# Reshaping a minibinder against a bacterial aldo/keto reductase

A tyrosine on one strand of the target offered a binder two kinds of grip: a backbone to pair with and an aromatic ring to lean against. The target was a bacterial protein of the aldo/keto reductase family, and the binder was a 69-residue minibinder. All structures and effects described here were computed, not measured, with each outcome resting on how a predicted interface was rated.

Target sequence: MKKRKIGAARLEVSAVGYGCMGLSHGYGEAPDKNEAIRLMKQVYELGCNFFDTAEGYSAGANEELVGEGIAPFRQEIILATKFVIHPDEEVSTIPQLMKAVETHLDASLKRLNTDYIDLYYQLLLSDETF

Starting binder: MSAWQRLLAELPPEARDRLRRALRRRQGGRRGYLVIPVPSEGGEPRVREAVSTSGDDDEAEAFARAVLQ

Predicted starting complex, target first:
């Protein structure tokens, strides 16, 4: 799998990232936990070094599953996750926003069982104004 | 966009610096990037703001562009 260097730190990112949403989704073809862990290991062994999850996938269960699956190679990969602030959270000022982002990050770090996340971004909501 | 998304997208520079430092502290100084993608006129999302927890915003922008393609 081809990898690209990014920035002065020479960060290497595989050309194709692995999206983790389907590992925990409730469709009838979703793998069980052991299969999901084996799949993440296989994807890593094939040369993928970029894993992408989100705090909203399966109400946090996806991050917990990904954290378990990547633990043996956490330091060898780039981990991305996403946050969404719930509408009933009171976020109308910059201090409230900063607190909310920090709180969501802390929760994701705990679920992923890691002390760092390489890429952290808001989940795109393509039709939020429909 | 929701109210919090608009607020995040339009952070003043000093507030972005404060957020960057706070996230960096929570990750022990490890490299990380906060990315704020926004819709564009053509329906294609584009990076509006990228905030590096390592303090290198150019690196953060390059990383975000590579990921969001």
């Amino acid at each position: 799998m081809k990898k690209r260097k990014i920035g002065a730190a020479r960060l290497e990112v595989s050309a194709v990232g692995y999206g983790c949403m389907g590992l925990s989704h409730g469709y009838g073809e979703a793998p069980d936990k052991n299969e999901a862990i084996r799949l993440m290991k296989q994807v890593y062994e094939l040369g993928c070094n970029f894993f992408d999850t989100a705090e909203g996938y399966s109400a946090g269960a996806n991050e917990e599953l990904v954290g378990e699956g990547i633990a043996p190679f956490r330091q060898e990969i780039i981990l991305a996750t996403k946050f969404v602030i719930h509408p009933d959270e009171e976020v109308s000022t910059i201090p409230q926003l900063m607190k909310a982002v920090e709180t969501h990050l802390d929760a994701s770090l705990k679920r992923l069982n890691t002390d760092y996340i390489d890429l952290y971004y808001q989940l795109l909501l393509s039709d939020e104004t429909f | 966009m929701s109210a919090w998304q608009r607020l995040l997208a339009e952070l003043p520079p000093e507030a972005r610096d404060r957020l960057r430092r706070a996230l960096r502290r929570r990750q022990g100084g490890r490299r990380g990037y906060l990315v704020i993608p926004v819709p564009s006129e053509g329906g294609e999302p584009r990076v509006r703001e990228a905030v590096s927890t390592s303090g290198d915003d150019d690196e953060a922008e390059a990383f975000a562009r590579a990921v969001l393609q």

That tyrosine was target Y120, and the binder's first strand ran alongside it. The binder's first two helices met the target helix carrying I94, L97, E102 and D106, while its third covered a hydrophobic patch around target I6, V13 and L119. Each trial edited the working design, meaning the best binder up to that point.

## The helices and the N-terminus

Trial 1 combined R to I at position 26, R to L at position 30, F to M at position 63 and A to Q at position 66. If these edits were made, the prediction ran, binding would probably be compromised, and they were dropped.

In the starting binder, R26 on the second helix formed salt bridges with target E102 and D106, and loop residue R30 rested on target Y116. On the third helix, F63 filled the hydrophobic patch and A66 touched target I6. The variant could not be placed reliably, so its contacts were unknown and no single edit could be blamed.

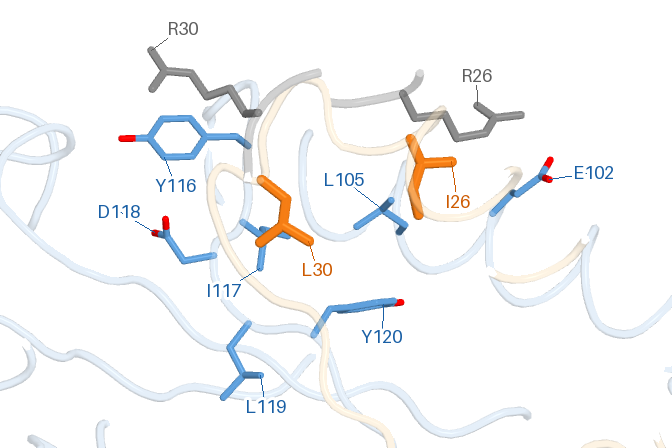
R to I at position 26 and R to L at position 30, overlaid on the earlier pose near target E102, L105 and Y116, with old side chains gray, new ones orange and target residues blue. Each close-up shows one of several predicted models, with close polar atoms joined by dashes; a bond that most other predictions lack is treated as absent in the text.

Trial 2 changed M to R at position 1. With this edit, the predicted association seemed to hold. Neither residue made a lasting contact from the binder's N-terminus, which suggested that the position mattered little, although binder L23 slipped off target L105. The methionine stayed.

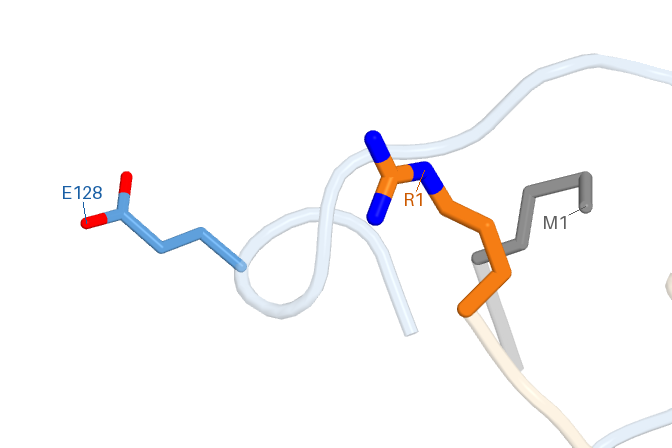
M to R at position 1, shown with target E128.

## From the second helix into the loop

Trial 3 changed G to N at position 32. As I read the prediction, this was a non-event for binding. The glycine, in the loop before the binder's first strand, had only grazed target I117 and D118, whereas asparagine settled against D118. That contact and some added packing by the binder's helices brought no evident benefit, so the edit was not kept.

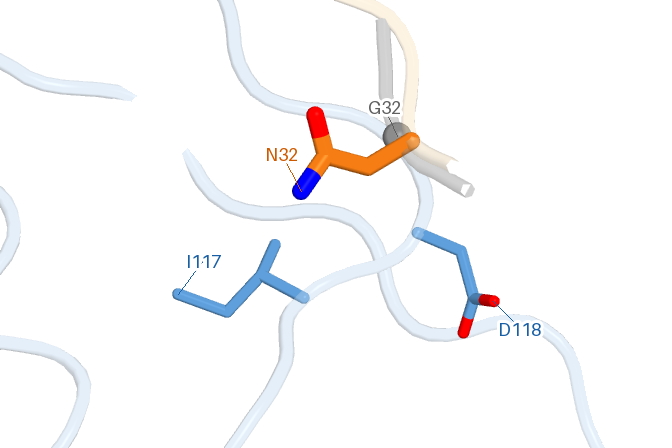
G to N at position 32, beside target I117 and D118.

Trial 4 changed Q to N at position 27. What this produced was tighter predicted binding, and N27 entered the working design. From the end of the second helix, either amide residue lay against target Y116 and I117 and hydrogen-bonded to the I117 backbone. Elsewhere, binder I36 gained contact with target Q122. The shorter side chain may have made the same bond with less flexibility to give up, but the local contacts did not explain the gain.

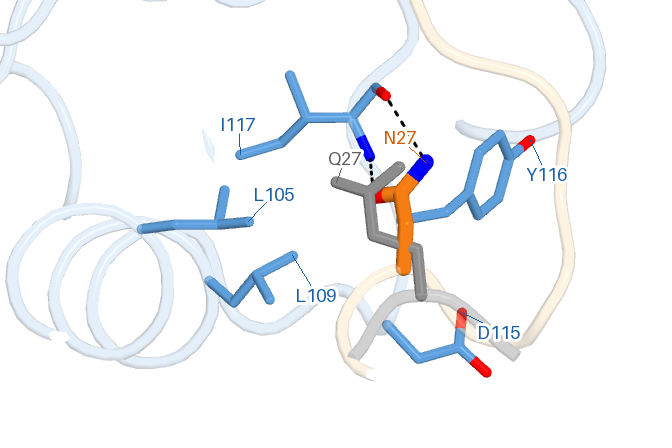
Q to N at position 27, with target L105, Y116 and I117.

Trial 5 changed G to L at position 32. The binder was logged as likely tighter than the working design, and on that prediction L32 was carried forward. Where glycine had offered no side chain, leucine reached target L105, I117 and Y120. Burying this nonpolar surface plausibly supplied what the polar asparagine had not. Binder L23 also picked up target V101, while binder W4 lost its hydrogen bond to the backbone of target I85.

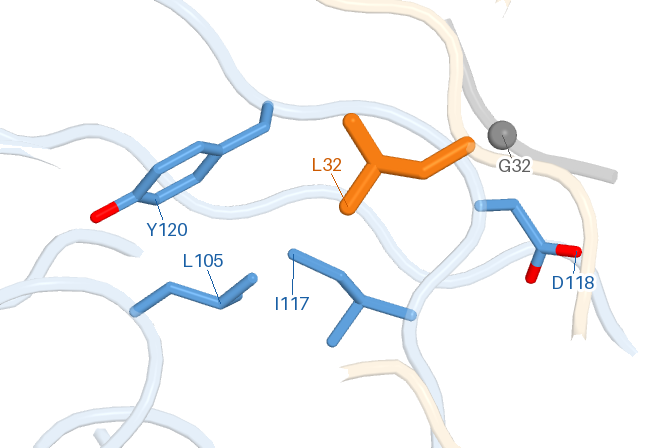
G to L at position 32, among target L105, I117, D118 and Y120.

Trial 6 put L to W at position 32 in the binder: likely a poorer binder than the working design, by the computation. Tryptophan still touched target L105 and Y120, but traded the hydrophobic I117 for the charged D118. Its broad, rigid ring probably fitted this spot less well than leucine, which stayed.

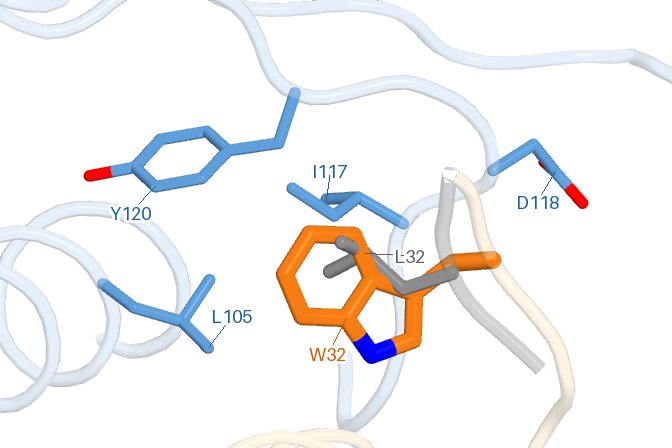
L to W at position 32, among target L105, I117, D118 and Y120.

## The C-terminus and the central loop

Trial 7 changed L to R at position 68. If this edit were made, binding would be expected to remain untouched. Near the binder's C-terminus, leucine had leaned on target Y121, and arginine found no stable partner. Meanwhile, binder A66 gained a backbone hydrogen bond to target R4. Either the lost packing mattered little or the new bond offset it. The working design kept L68.

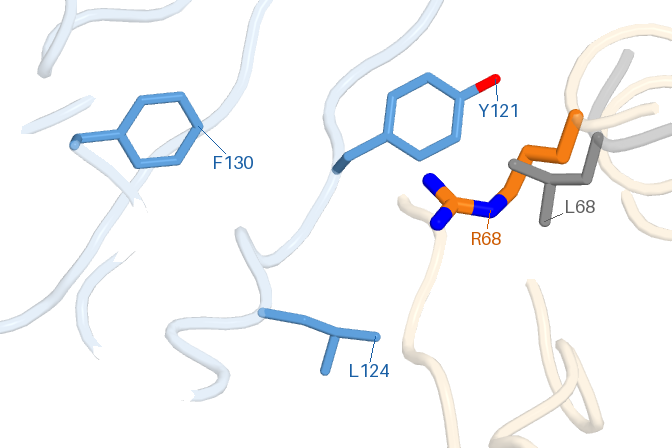
L to R at position 68, with target Y121, L124 and F130.

Trial 8 changed R to L at position 30, this time alone. With this edit, the modelled association seemed to deteriorate, so R30 remained. Leucine lay against target Y116 as arginine had, and binder W4 even gained contact with target V84. The contacts therefore left the loss unexplained.

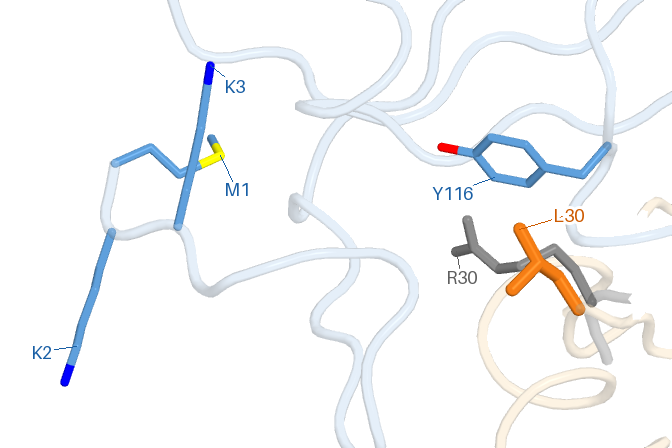
R to L at position 30, with target Y116, M1, K2 and K3.

Trial 9 changed L to P at position 32. The way I saw it, this was a predicted loss for binding. Proline gave up target L105 and merely brushed I117, D118 and Y120, although binder V67 gained target Y121. Its compact ring probably lacked leucine's reach and may also have constrained the loop. Leucine was retained.

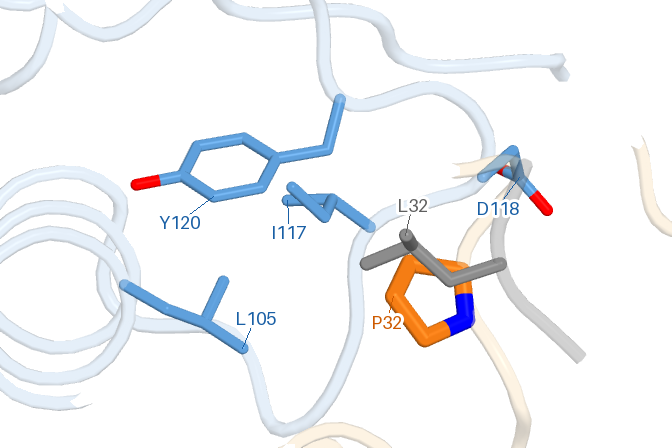
L to P at position 32, among target L105, I117, D118 and Y120.

## The helical face and the paired strand

Trial 10 combined L to N at position 7, L to K at position 8, L to D at position 23 and L to M at position 68. What these edits produced was far weaker predicted binding, and none was kept.

On the binder's first helix, L7 had covered target T93, I94 and L97, and L8 had also touched L97. Binder L23 had met target V101, E102 and L105, and binder L68 had met target Y121. No dependable pose emerged for the variant. Polar and charged groups probably suited this largely oily face badly, and may have destabilized the binder itself, but their separate effects were unknown.

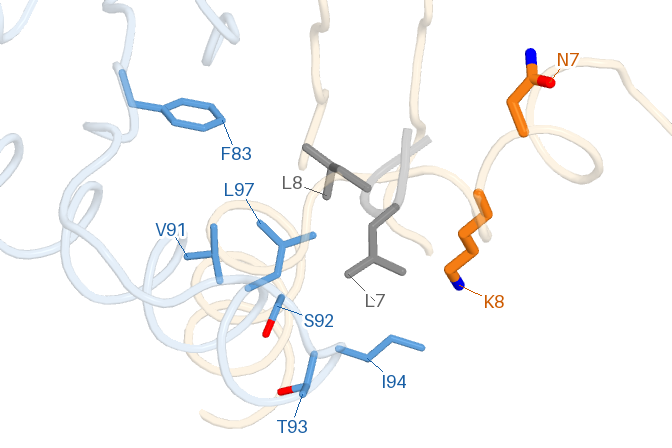
L to N at position 7 and L to K at position 8, overlaid on the earlier pose near target F83, T93, I94 and L97.

Trial 11 combined A to I at position 15, Y to H at position 33, I to H at position 36 and V to F at position 38. The computed verdict was a binder likely looser than the working design, which stayed as it was.

On the second helix, isoleucine pressed on target I94, which alanine had only skimmed. Along the binder's strand, H33 preserved the backbone bonds to target D118 and Y120 and added contact with L119. Binder H36 turned a faint touch on target Q122 into a hydrogen bond, while F38 lost valine's light contact with target L124. Elsewhere, binder Q5 left target Q122 and binder P12 left target I94. New contacts thus did not guarantee improvement, though the responsible edit could not be identified.

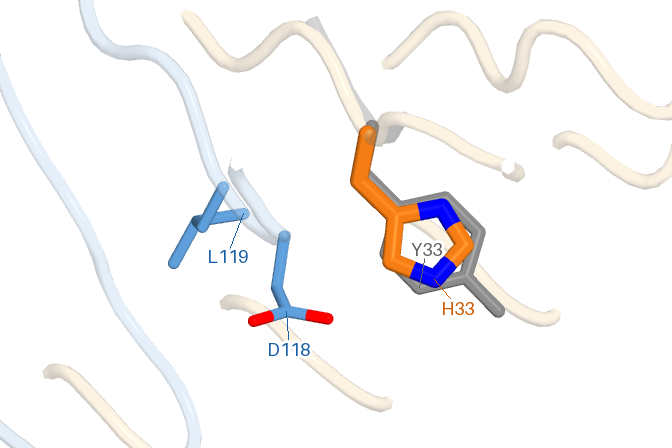
Y to H at position 33, beside target D118 and L119.

Trial 12 put A to L at position 15 in the binder: a predicted step down from the working design. Alanine had sat just within reach of target I94 and M98, and leucine made firmer contact with M98. However, binder W4, Q5 and L7 lost their contacts with target F83, Q122 and T93, respectively. Extra bulk here may have nudged the first helix out of place, an idea also compatible with the earlier isoleucine variant. The alanine stayed.

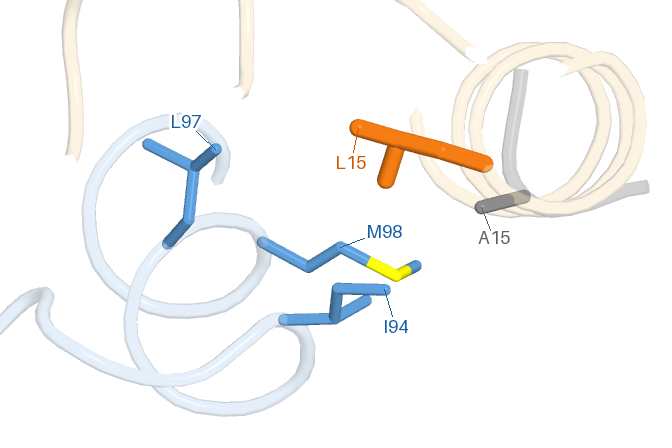
A to L at position 15, near target I94, L97 and M98.

Trial 13 combined Q to D at position 5, A to P at position 22, R to N at position 26 and V to A at position 35. If these edits were made, binding would be expected to suffer severely, so they were discarded.

Binder Q5 had touched target Q122, A22 had touched target E102, and R26 had bridged to target E102 and D106. Binder V35 had rested on target L119 and Y121 while its backbone paired with Y120 and Q122. The variant's placement was too uncertain to read. A proline within a helix, a lost charge and a smaller strand side chain were all plausible causes.

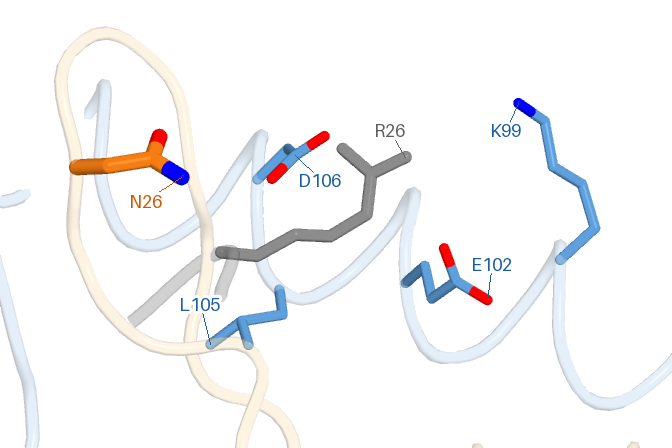
R to N at position 26, overlaid on the earlier pose near target K99, E102, L105 and D106.

Trial 14 changed P to V at position 37. With this edit, the predicted association seemed to improve greatly, and V37 joined the working design.

Proline had simply rested against target L124. Valine formed backbone hydrogen bonds with target Q122 and L124 and nestled against L123. Proline lacks the amide hydrogen needed to donate such a bond, whereas valine has one and favors strands, so the gain probably came from extending the pairing between the chains. Binder V38 also reached target L124, binder A15 reached target I94, and binder Q5 moved from target Q122 to L124.

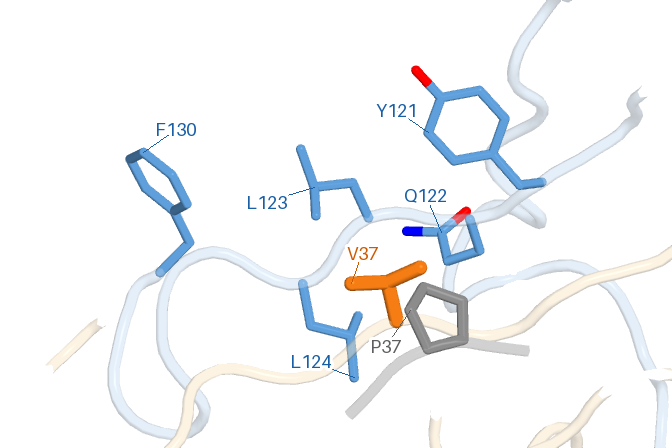
P to V at position 37, alongside target Y121, Q122, L123 and L124.

## Around the second helix

Trial 15 changed R to A at position 26. As I saw it, this was a large loss for predicted binding, and R26 stayed. Alanine could not replace the salt bridges to target E102 and D106 and made no consistent contact. The pose shifted, separating binder L23 from target V101, binder F63 from target V13 and binder A66 from target R4. The arginine appeared to anchor the binder's orientation, which also fitted the poor showing of the combinations with isoleucine or asparagine here.

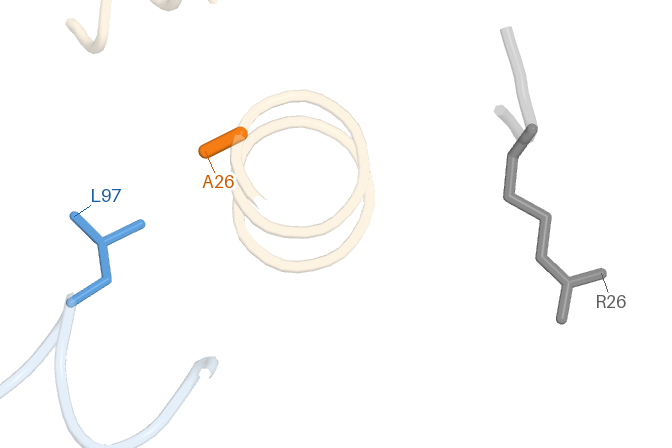
R to A at position 26, with the old binder overlaid on the new pose and target L97 drawn.

Trial 16 changed R to Y at position 31. What this produced was weaker modelled binding, so the edit was dropped. From the binder's central loop, arginine had lain against target L11, but tyrosine only grazed target A8, I117 and D118. Binder F63 also lost target L11, and binder A66 lost its bond to target R4. A long, flexible side chain may have followed this surface better than a stiff ring.

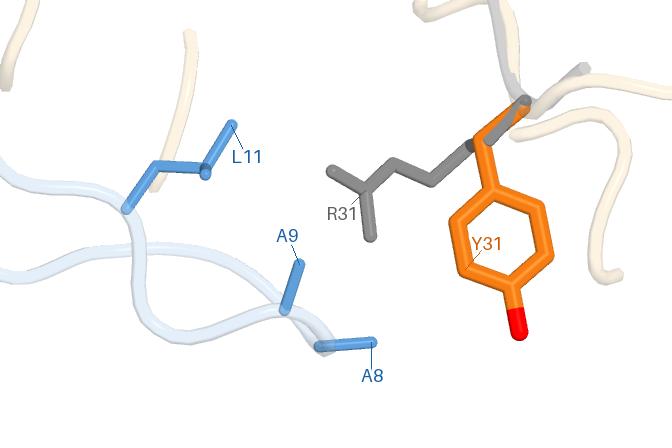
R to Y at position 31, near target A8, A9 and L11.

Trial 17 combined A to E at position 9, A to M at position 22, G to R at position 28 and L to M at position 34. The prediction logged a binder likely tighter than the working design, and all the edits were kept.

Position 9 on the first helix had no regular target partner before or after. Binder M22 added target V101 to alanine's contact with E102. In the loop, R28 lay against target D115, replacing glycine's backbone bond to it. On the strand, M34 kept target F83 and exchanged Y120 for V101. Among other shifts, binder L23 left target V101, and binder R26 lost its packing against target D106 while keeping the salt bridge. The flexible methionines may have covered target V101 better, but no edit was tested alone.

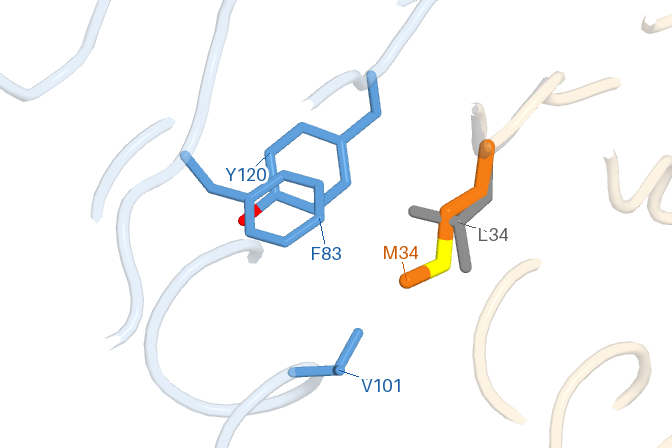
L to M at position 34, with target F83, V101 and Y120.

## The whole interface

The design from trial 17 was the best overall, predicted to bind far better than the start. It carried E9, M22, N27, R28, L32, M34 and V37.

Final binder: MSAWQRLLEELPPEARDRLRRMLRRRNRGRRLYMVIVVPSEGGEPRVREAVSTSGDDDEAEAFARAVLQ

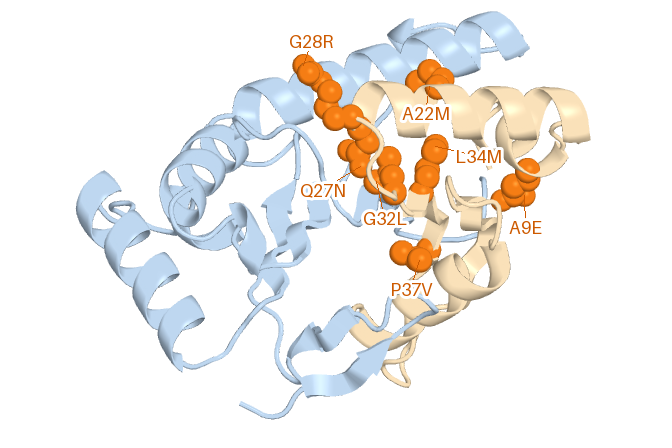
The final complex, with the target pale blue, the binder pale orange and side chains that differ from the start as orange spheres.

The predictions favored a binder strand paired with target D118, Y120, Q122 and L124 through positions 33, 35 and 37, with a strand-forming residue such as valine at 37. They favored arginine at 26 facing target E102 and D106, a short amide at 27 for the backbone of target I117, and a medium aliphatic side chain at 32 beside target Y120. Around these, nonpolar binder residues covered nonpolar target surface: W4, L7 and L8 at target L97, M22 and M34 at target V101, and F63 and V67 around target V13.

The predictions disfavored proline at 32 or 37, tryptophan at 32, extra bulk at 15, and the replacements tried for the arginines at 26, 30 and 31. On the evidence of combined edits only, they also argued against polar or charged residues in place of the leucines facing the target helix.